A minibinder against the siroheme decarboxylase beta subunit

The target is the siroheme decarboxylase beta subunit from Methanosarcina barkeri: MDKTDVKLLKLVQDGIPITHSPFKGFASELGISEQEVVDRLKNLQKAGKIRRFAASIGHRAIGITANAMCVWNVPDEQIETVGNIMAEFPEVTHCYERPRYPDWPYNLFTMVHSYTPEDCEKVAVRISEATGIRDYTLFFSEREFKKTGVRL

The starting binder is: DDRFHFSLFDDENITKSEAWDEFFDNLEQALILIDEDPGFAENFDLDKAIYLFARVARGDLSIDELEEEISDFAFDILEALNEASSQ

Modelled complex:
């Protein structure tokens, strides 16, 4: 870890912005290219100098949505029809077909938004009834459960 | 507020529950960017992201593996944002 790496770590400790050219300010401050900033950060991670890197996403409005990733096992010949039906639900965003994997039969995924995890489950039931697809699973963040299940 | 943060090499592991929540938040952000930013969408490997989701959701990864994979995922987002800016 050289002197430039030390300066870079100090600069990024306050976070890296979620925007186009996210490394531009750091690169300018250090007098290096944006690509060199990326390369140095990756090398620091590989060398065990950076343990974790993740977004601290600002607060979503408290108590107004619960978010589920809903994954579906859809017969290949029905994908387009099912996807179009799912996209008509106002609670659904991000409807994507993706390949199956070993021990992962799901080839269509959606984000489902509602006020509570129970409401997200009810939305999934309505989608299941509208599409005829019965093989699905919902995944929630644990933080979202804490936000929606506590206060009255 | 909406920024990526590093944990330095001396920090302790977070819990799997905390890692899951961080990953879930970061995945949702990536999906928003795919929908709203064509330059990002063109440069972001959604297949790789969904494969990671499958492994994380099944609980196949140790906490050390989770932290590494989530960090690689965060870099994938930032690099796609960087590539989008050059177009």
């Amino acid at each position: 870890m050289d002197k430039t790496d030390v300066k870079l770590l100090k600069l990024v400790q306050d976070g890296i912005p979620i925007t186009h050219s996210p490394f531009k300010g750091f690169a300018s401050e250090l007098g290096i290219s944006e690509q060199e900033v990326v390369d140095r950060l990756k090398n620091l991670q590989k060398a065990g100098k950076i343990r974790r890197f993740a977004a601290s996403i600002g607060h979503r409005a408290i108590g107004i949505t619960a978010n589920a990733m809903c994954v579906w096992n859809v017969p290949d010949e029905q994908i387009e029809t099912v996807g179009n039906i799912m996209a008509e639900f106002p609670e659904v965003t991000h409807c994507y077909e993706r390949p199956r994997y070993p021990d992962w039969p799901y080839n269509l995924f959606t984000m489902v938004h509602s006020y509570t995890p129970e409401d997200c489950e009810k939305v999934a039931v309505r989608i299941s009834e509208a599409t005829g697809i019965r093989d699905y699973t919902l995944f929630f963040s644990e933080r979202e459960f804490k936000k929606t299940g506590v206060r009255l | 507020d909406d920024r990526f943060h590093f944990s330095l090499f001396d920090d302790e592991n977070i819990t799997k529950s905390e890692a899951w929540d961080e990953f879930f938040d970061n995945l949702e952000q990536a999906l928003i960017l795919i929908d709203e930013d064509p330059g990002f969408a063109e440069n972001f490997d959604l297949d790789k992201a969904i494969y990671l989701f499958a492994r994380v959701a099944r609980g196949d990864l140790s906490i050390d593996e989770l932290e590494e994979e989530i960090s690689d995922f965060a870099f994938d987002i930032l690099e796609a944002l960087n590539e989008a800016s050059s177009q």

All structures and binding changes described here are computed predictions, not experimental observations.

The first design puts isoleucine in place of binder Phe4, leucine in place of Ala19 and threonine in place of Asn26, and predicted affinity improves slightly. Ile4 keeps its backbone hydrogen bond to target Ile16 and adds contact with target Phe53. Leu19 reaches target Arg52, while Thr26 preserves a bond to the backbone of target Ala55. Extra nonpolar contact may explain the gain, and all three enter the parent sequence.

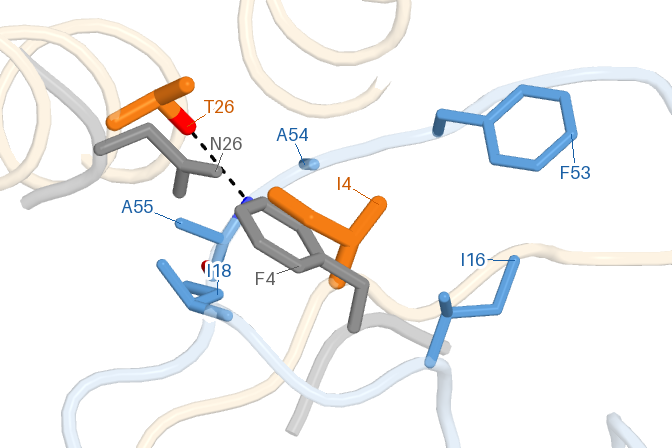
Isoleucine in place of Phe4 and threonine in place of Asn26, with old side chains gray, new ones orange, and target Ile16, Phe53 and Ala55 blue. Each close-up shows one of several predicted models, with close polar atoms joined by dashes; the text counts only contacts that most of the models share.

Methionine in place of Leu31 with leucine in place of Phe75 seems neutral for modelled binding. Met31 trades target Met111 for Met69, while Leu75 trades target Val38 and Lys42 for Gln45 and Phe53. Neither is kept.

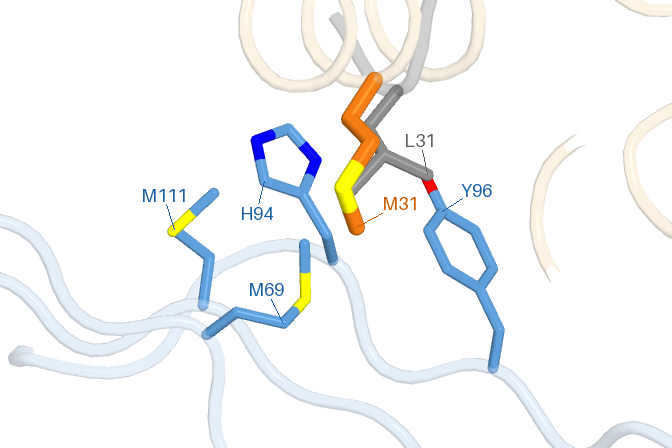
Methionine in place of Leu31, with target Met69, His94, Tyr96 and Met111.

Methionine in place of Leu31, alone, leaves the predicted hold about as it was. The same exchange of target methionines recurs, and new backbone hydrogen bonds to target His94 and Tyr96 bring no evident benefit. The parent sequence stands.

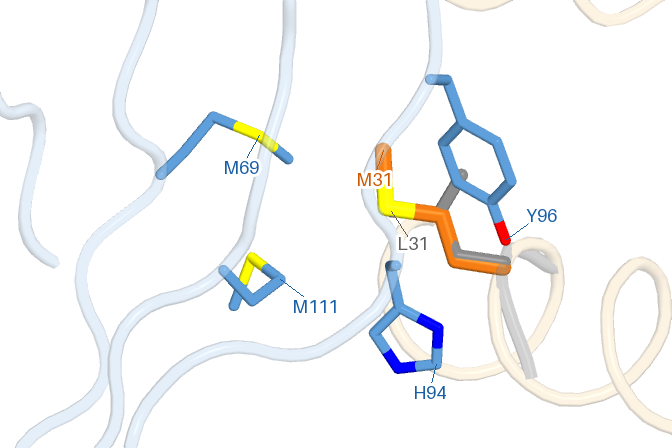
Methionine in place of Leu31, beside target His94 and Tyr96.

For phenylalanine in place of Asp2, tryptophan in place of Ser7 and aspartate in place of Glu67, predicted binding is lower. Phe2 loses hydrogen bonds to the backbone of target Ile18 and Gly58, while Asp67 retains the salt bridges to target Arg51 and Arg52. Trp7 spreads onto target Phe145, Thr148 and Gly149, but that added surface does not rescue the design, which is dropped.

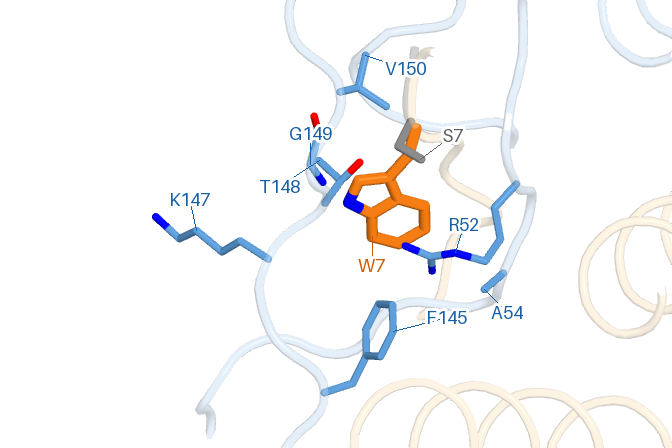
Tryptophan in place of Ser7, with target Arg52, Phe145 and Thr148.

My read on asparagine in place of Asp2 with glycine in place of Phe9 is a gain in predicted affinity. Asn2 gives up the aspartate's hydrogen bonds and only grazes the target. Phe9 hardly made contact, whereas Gly9 pairs its backbone with target Lys49, perhaps because glycine lets the loop bend closer. Both join the parent sequence.

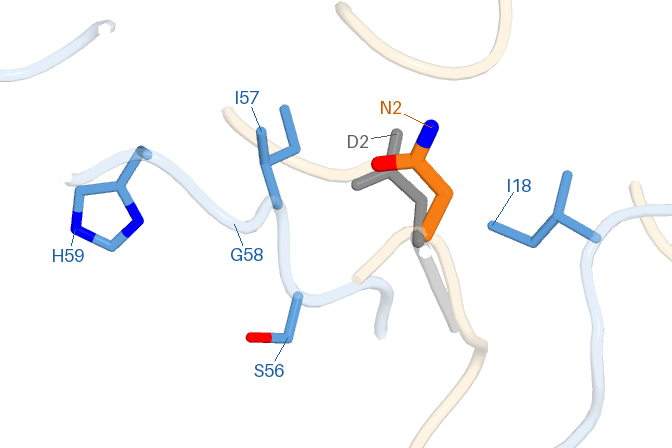
Asparagine in place of Asp2, near target Ile18, Ile57 and Gly58.

The design with aspartate in place of Asn2, glutamate in place of Ser17 and methionine in place of Phe24 is expected to bind about as tightly as the parent sequence. Asp2 recovers its hydrogen bonds, Glu17 finds no steady partner, and Met24 loses the ring's contacts with target Asn67, Met69 and Phe140. Gains and losses may cancel, and nothing is retained.

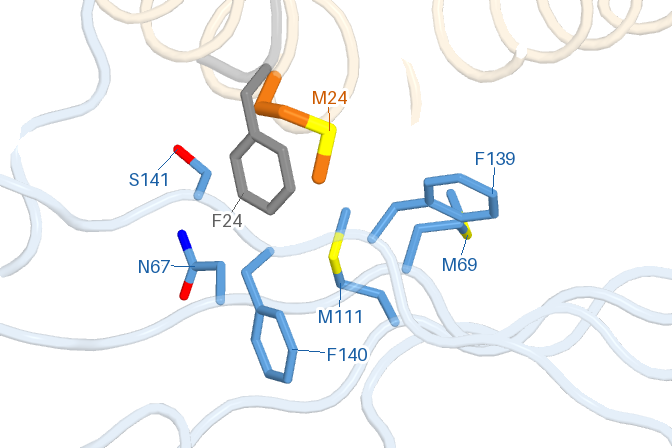
Methionine in place of Phe24, with target Met69, Phe140 and Ser141.

With methionine in place of Leu31 and lysine in place of Arg58, computed affinity is maintained. Met31 swaps target Phe109 for Met69. Lys58, long and basic like arginine, still lies against target Trp104 and bonds to the backbone of target Pro102. The parent sequence is unchanged.

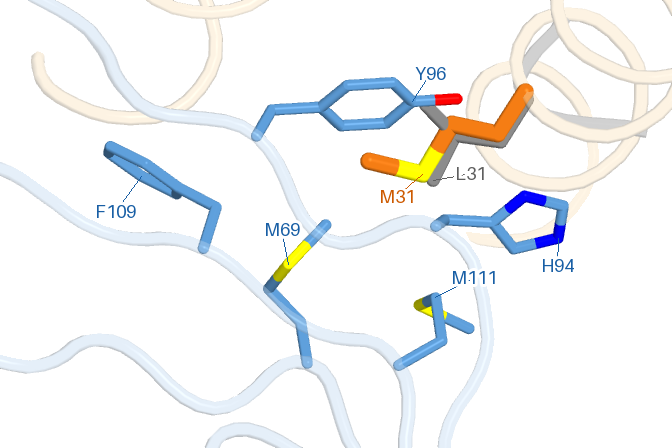
Methionine in place of Leu31, among target Met69, Phe109 and Met111.

Isoleucine in place of Ser7, alanine in place of Leu33 and phenylalanine in place of Leu81 together hurt modelled binding. Ile7 lacks the hydroxyl that now bonds to target Arg52, and Ala33 falls short of target Ile18, although Phe81 adds target His20. Binder Gly9 also loses its backbone pairing. Any of these losses could matter, and the set is discarded.

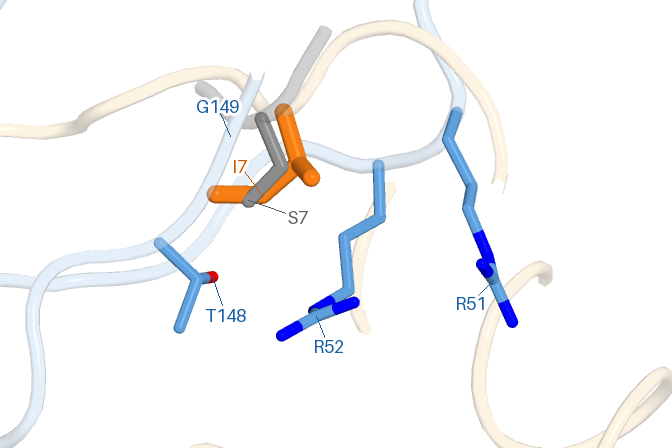
Isoleucine in place of Ser7, with target Arg51, Arg52 and Thr148.

Alanine in place of Ser7, proline in place of Ile14 and asparagine in place of Asp21 probably leave the predicted hold looser. Ala7 loses the side-chain hydrogen bond to target Arg52, which Pro14 still touches. Asn21 keeps its bonds to the target backbone but removes a negative charge beside target Arg143. Either polar loss might be responsible, and none of the three is adopted.

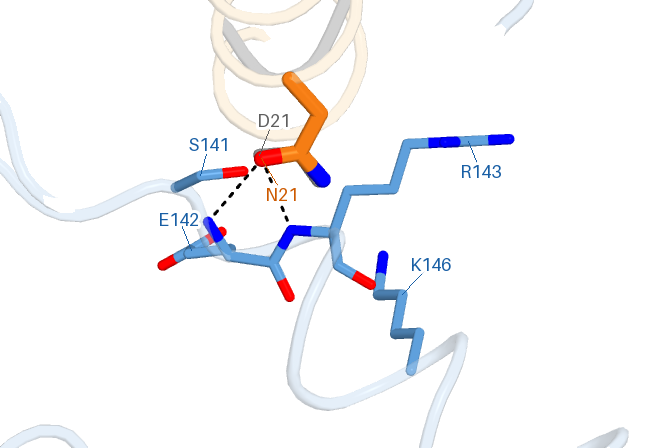
Asparagine in place of Asp21, beside target Glu142 and Arg143.

For leucine in place of Arg3, tyrosine in place of Trp20, aspartate in place of Glu79 and alanine in place of Leu81, computed binding is lower. Leu3 forfeits hydrogen bonds to target Asp14, Gly15 and Ser56. Tyr20 loses target Phe139, and Ala81 loses target Ile18 and Thr19, while Asp79 keeps the salt bridge to target Lys42. The smaller side chains seem to cover too little, so the parent sequence stays.

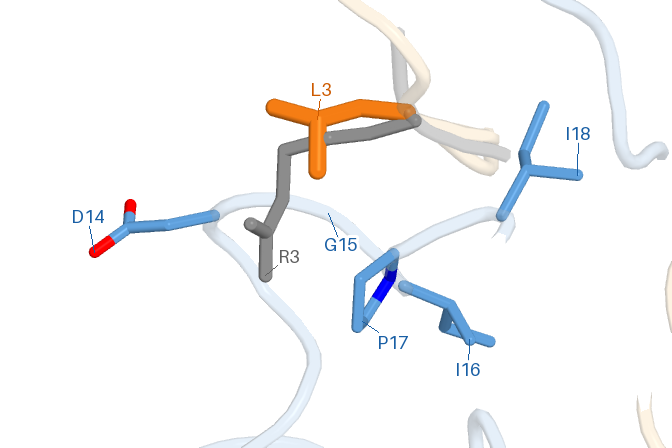
Leucine in place of Arg3, with target Asp14, Gly15 and Pro17.

I read leucine in place of Phe6, methionine in place of Phe24, aspartate in place of Leu33 and methionine in place of Ile50 as making no real difference to predicted affinity. Leu6 exchanges target Leu9 and Gln13 for Ile16, Met24 again sheds contacts, and Asp33 only brushes target Ile18. Met50 keeps target Arg98 and Phe109. The contacts do not explain why the losses cost so little. Nothing carries forward.

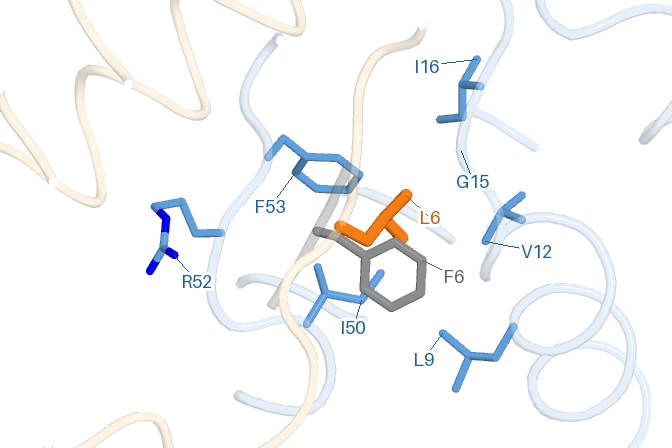
Leucine in place of Phe6, among target Val12, Ile16 and Phe53.

The design with tryptophan in place of Glu12, glutamine in place of Ile14 and asparagine in place of Ser85 is predicted to bind less tightly than the parent sequence. Trp12 leans on target Arg51, Gln14 stays against target Arg52, and Asn85 loses target His20. Binder Glu67 also loses its salt bridge to target Arg52, so poorer charge pairing near these arginines is a plausible cause. The design is set aside.

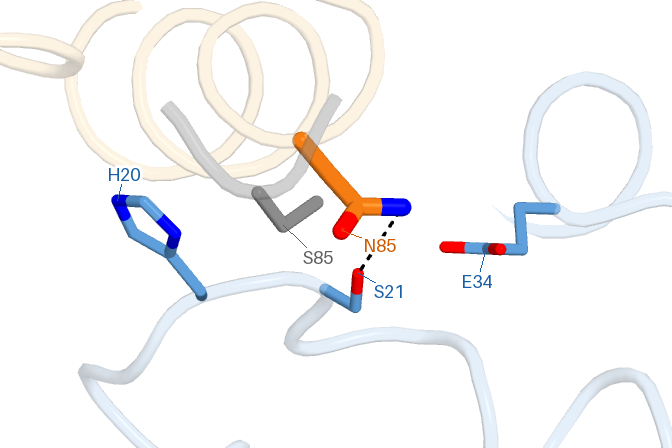
Asparagine in place of Ser85, beside target His20 and Ser21.

With leucine in place of Phe6, methionine in place of Leu31, isoleucine in place of Ala54 and leucine in place of Phe75, predicted affinity improves slightly. Leu6 and Met31 again pick up target Ile16 and Met69, respectively, while Leu75 retains only target Phe53. Where alanine touched just target Trp104, Ile54 also reaches target Tyr101 and Phe109. Filling that aromatic patch may help, though no design isolates it. All four enter the parent sequence.

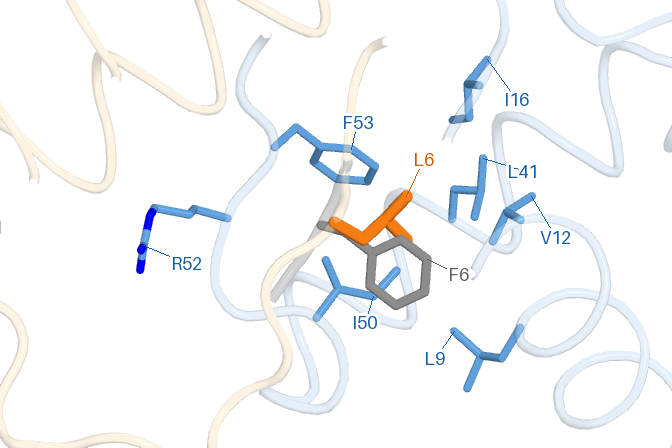
Leucine in place of Phe6, with target Val12, Ile50 and Phe53.

Glutamate in place of Asn13, glutamine in place of Asn82 and glycine in place of Ser85 together help modelled binding. Position 13 has no steady partner before or after, Gln82 shifts from target Pro22 to Phe23, and Gly85 surrenders a hydrogen bond to target Ser21. Binder Leu81 now pairs its backbone with that serine, suggesting that the helix end settles differently. All three are kept.

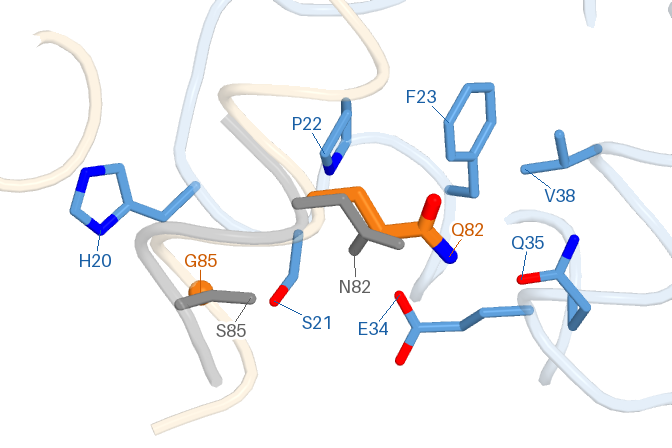
Glutamine in place of Asn82 and glycine in place of Ser85, near target Ser21, Pro22 and Phe23.

Proline in place of Ile14, alone, leaves the predicted hold tighter. Both residues rest against target Arg52, so the contacts offer no explanation, though proline may stiffen the loop in a useful shape. Its earlier appearance in a probably weaker design may reflect the accompanying substitutions or the different background. Pro14 joins the parent sequence.

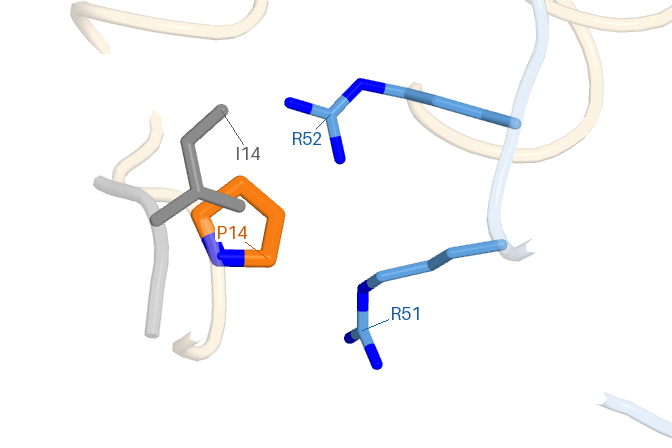
Proline in place of Ile14, beside target Arg51 and Arg52.

For aspartate in place of Gly9 and phenylalanine in place of Asp25, computed binding is steady. Asp9 adds a salt bridge to target Lys49 and keeps the backbone pairing, which therefore does not require glycine. Phe25 trades a salt bridge with target Arg143 for contact with target Ala55, Ser56 and Arg60. The changes may offset each other, and neither is kept.

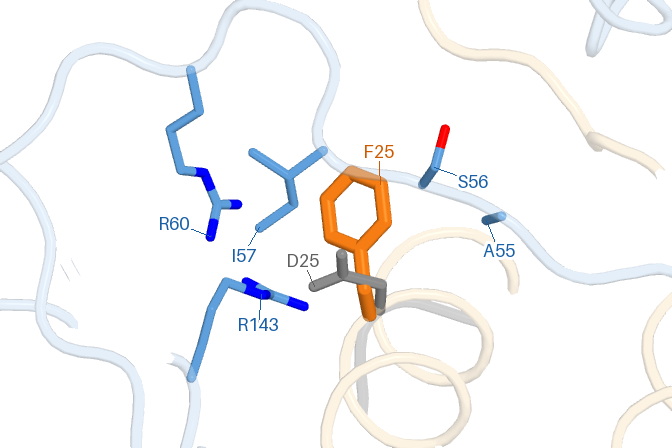
Phenylalanine in place of Asp25, with target Ile57, Arg60 and Arg143.

My read on phenylalanine in place of Ile4, asparagine in place of Glu13 and asparagine in place of Thr26 is a loss in predicted affinity. Phe4 loses target Phe53, Ala54 and Ala55, and Asn26 lacks threonine's bond to the target backbone. Glu13 by now forms a salt bridge with target Arg51, which Asn13 reduces to a hydrogen bond. Each reversion could contribute, and the parent sequence stands.

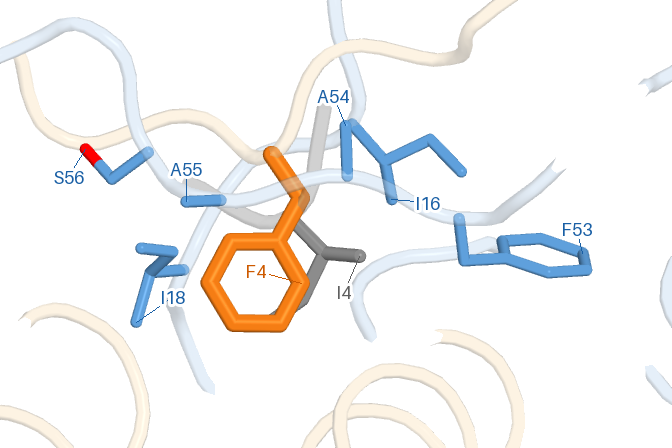
Phenylalanine in place of Ile4, among target Ile18, Phe53 and Ala55.

The design with isoleucine in place of His5, leucine in place of Gly39, lysine in place of Arg58 and glutamine in place of Glu68 is expected to bind slightly more tightly than the parent sequence. Ile5 and Lys58 reproduce the previous contacts, and Gln68 just skims target Gln45. Leu39 newly meets target His20, a possible but unisolated source of the gain. All four are kept.

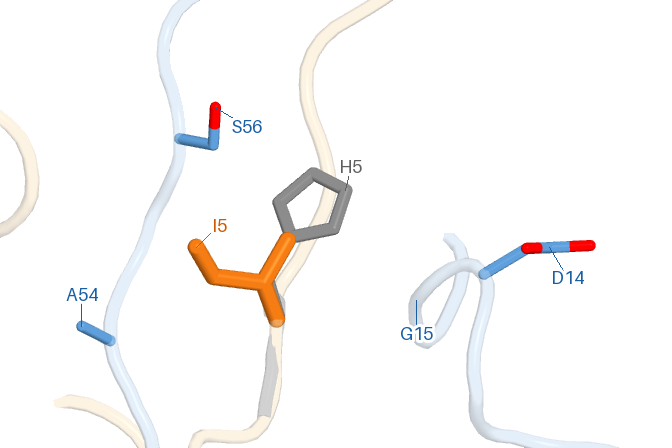
Isoleucine in place of His5, with target Ala54 and Ser56.

This is the best design overall, with a confidently modelled interface and far better predicted binding than the start: DNRIILSLGDDEEPTKSELWDEFFDTLEQAMILIDEDPLFAENFDLDKAIYLFIRVAKGDLSIDELEQEISDFALDILEALQEAGSQ

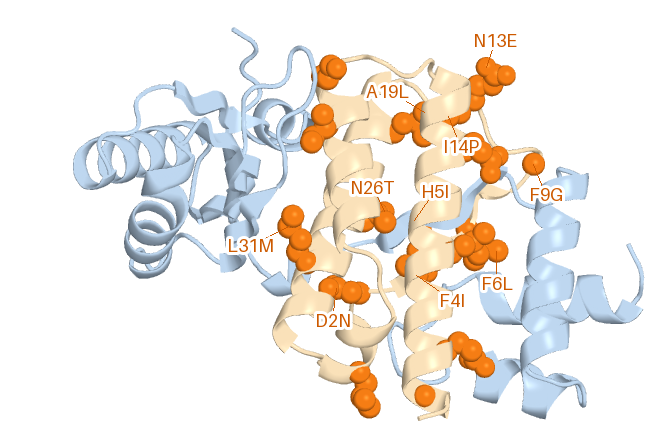
The final complex, with the target pale blue, the binder pale orange and side chains that differ from the start as orange spheres.

The predictions favor a binder strand, residues 3 to 7, that pairs with the target backbone. It carries arginine at 3 for hydrogen bonding, aliphatic residues at 4 and 6 against target Ile16 and Phe53, and serine at 7. Proline suits binder position 14, and acids at 21, 22, 25 and 67 complement target Arg51, Arg52 and Arg143. On the binder's helices, Trp20, Phe24, Phe53 and Ile54 cover the target's aromatic and methionine-rich surface, leucine or methionine serves at 31, and leucines at 39 and 81 meet the target loop around His20.

The predictions argue against replacing binder Ser7, shrinking Arg3, Trp20 or Leu81, restoring phenylalanine at 4, or removing acids near the target's arginines, though each warning rests on designs with several substitutions. Added bulk is not reliably rewarded, and the favored designs largely preserve backbone pairing while extending nonpolar contact modestly.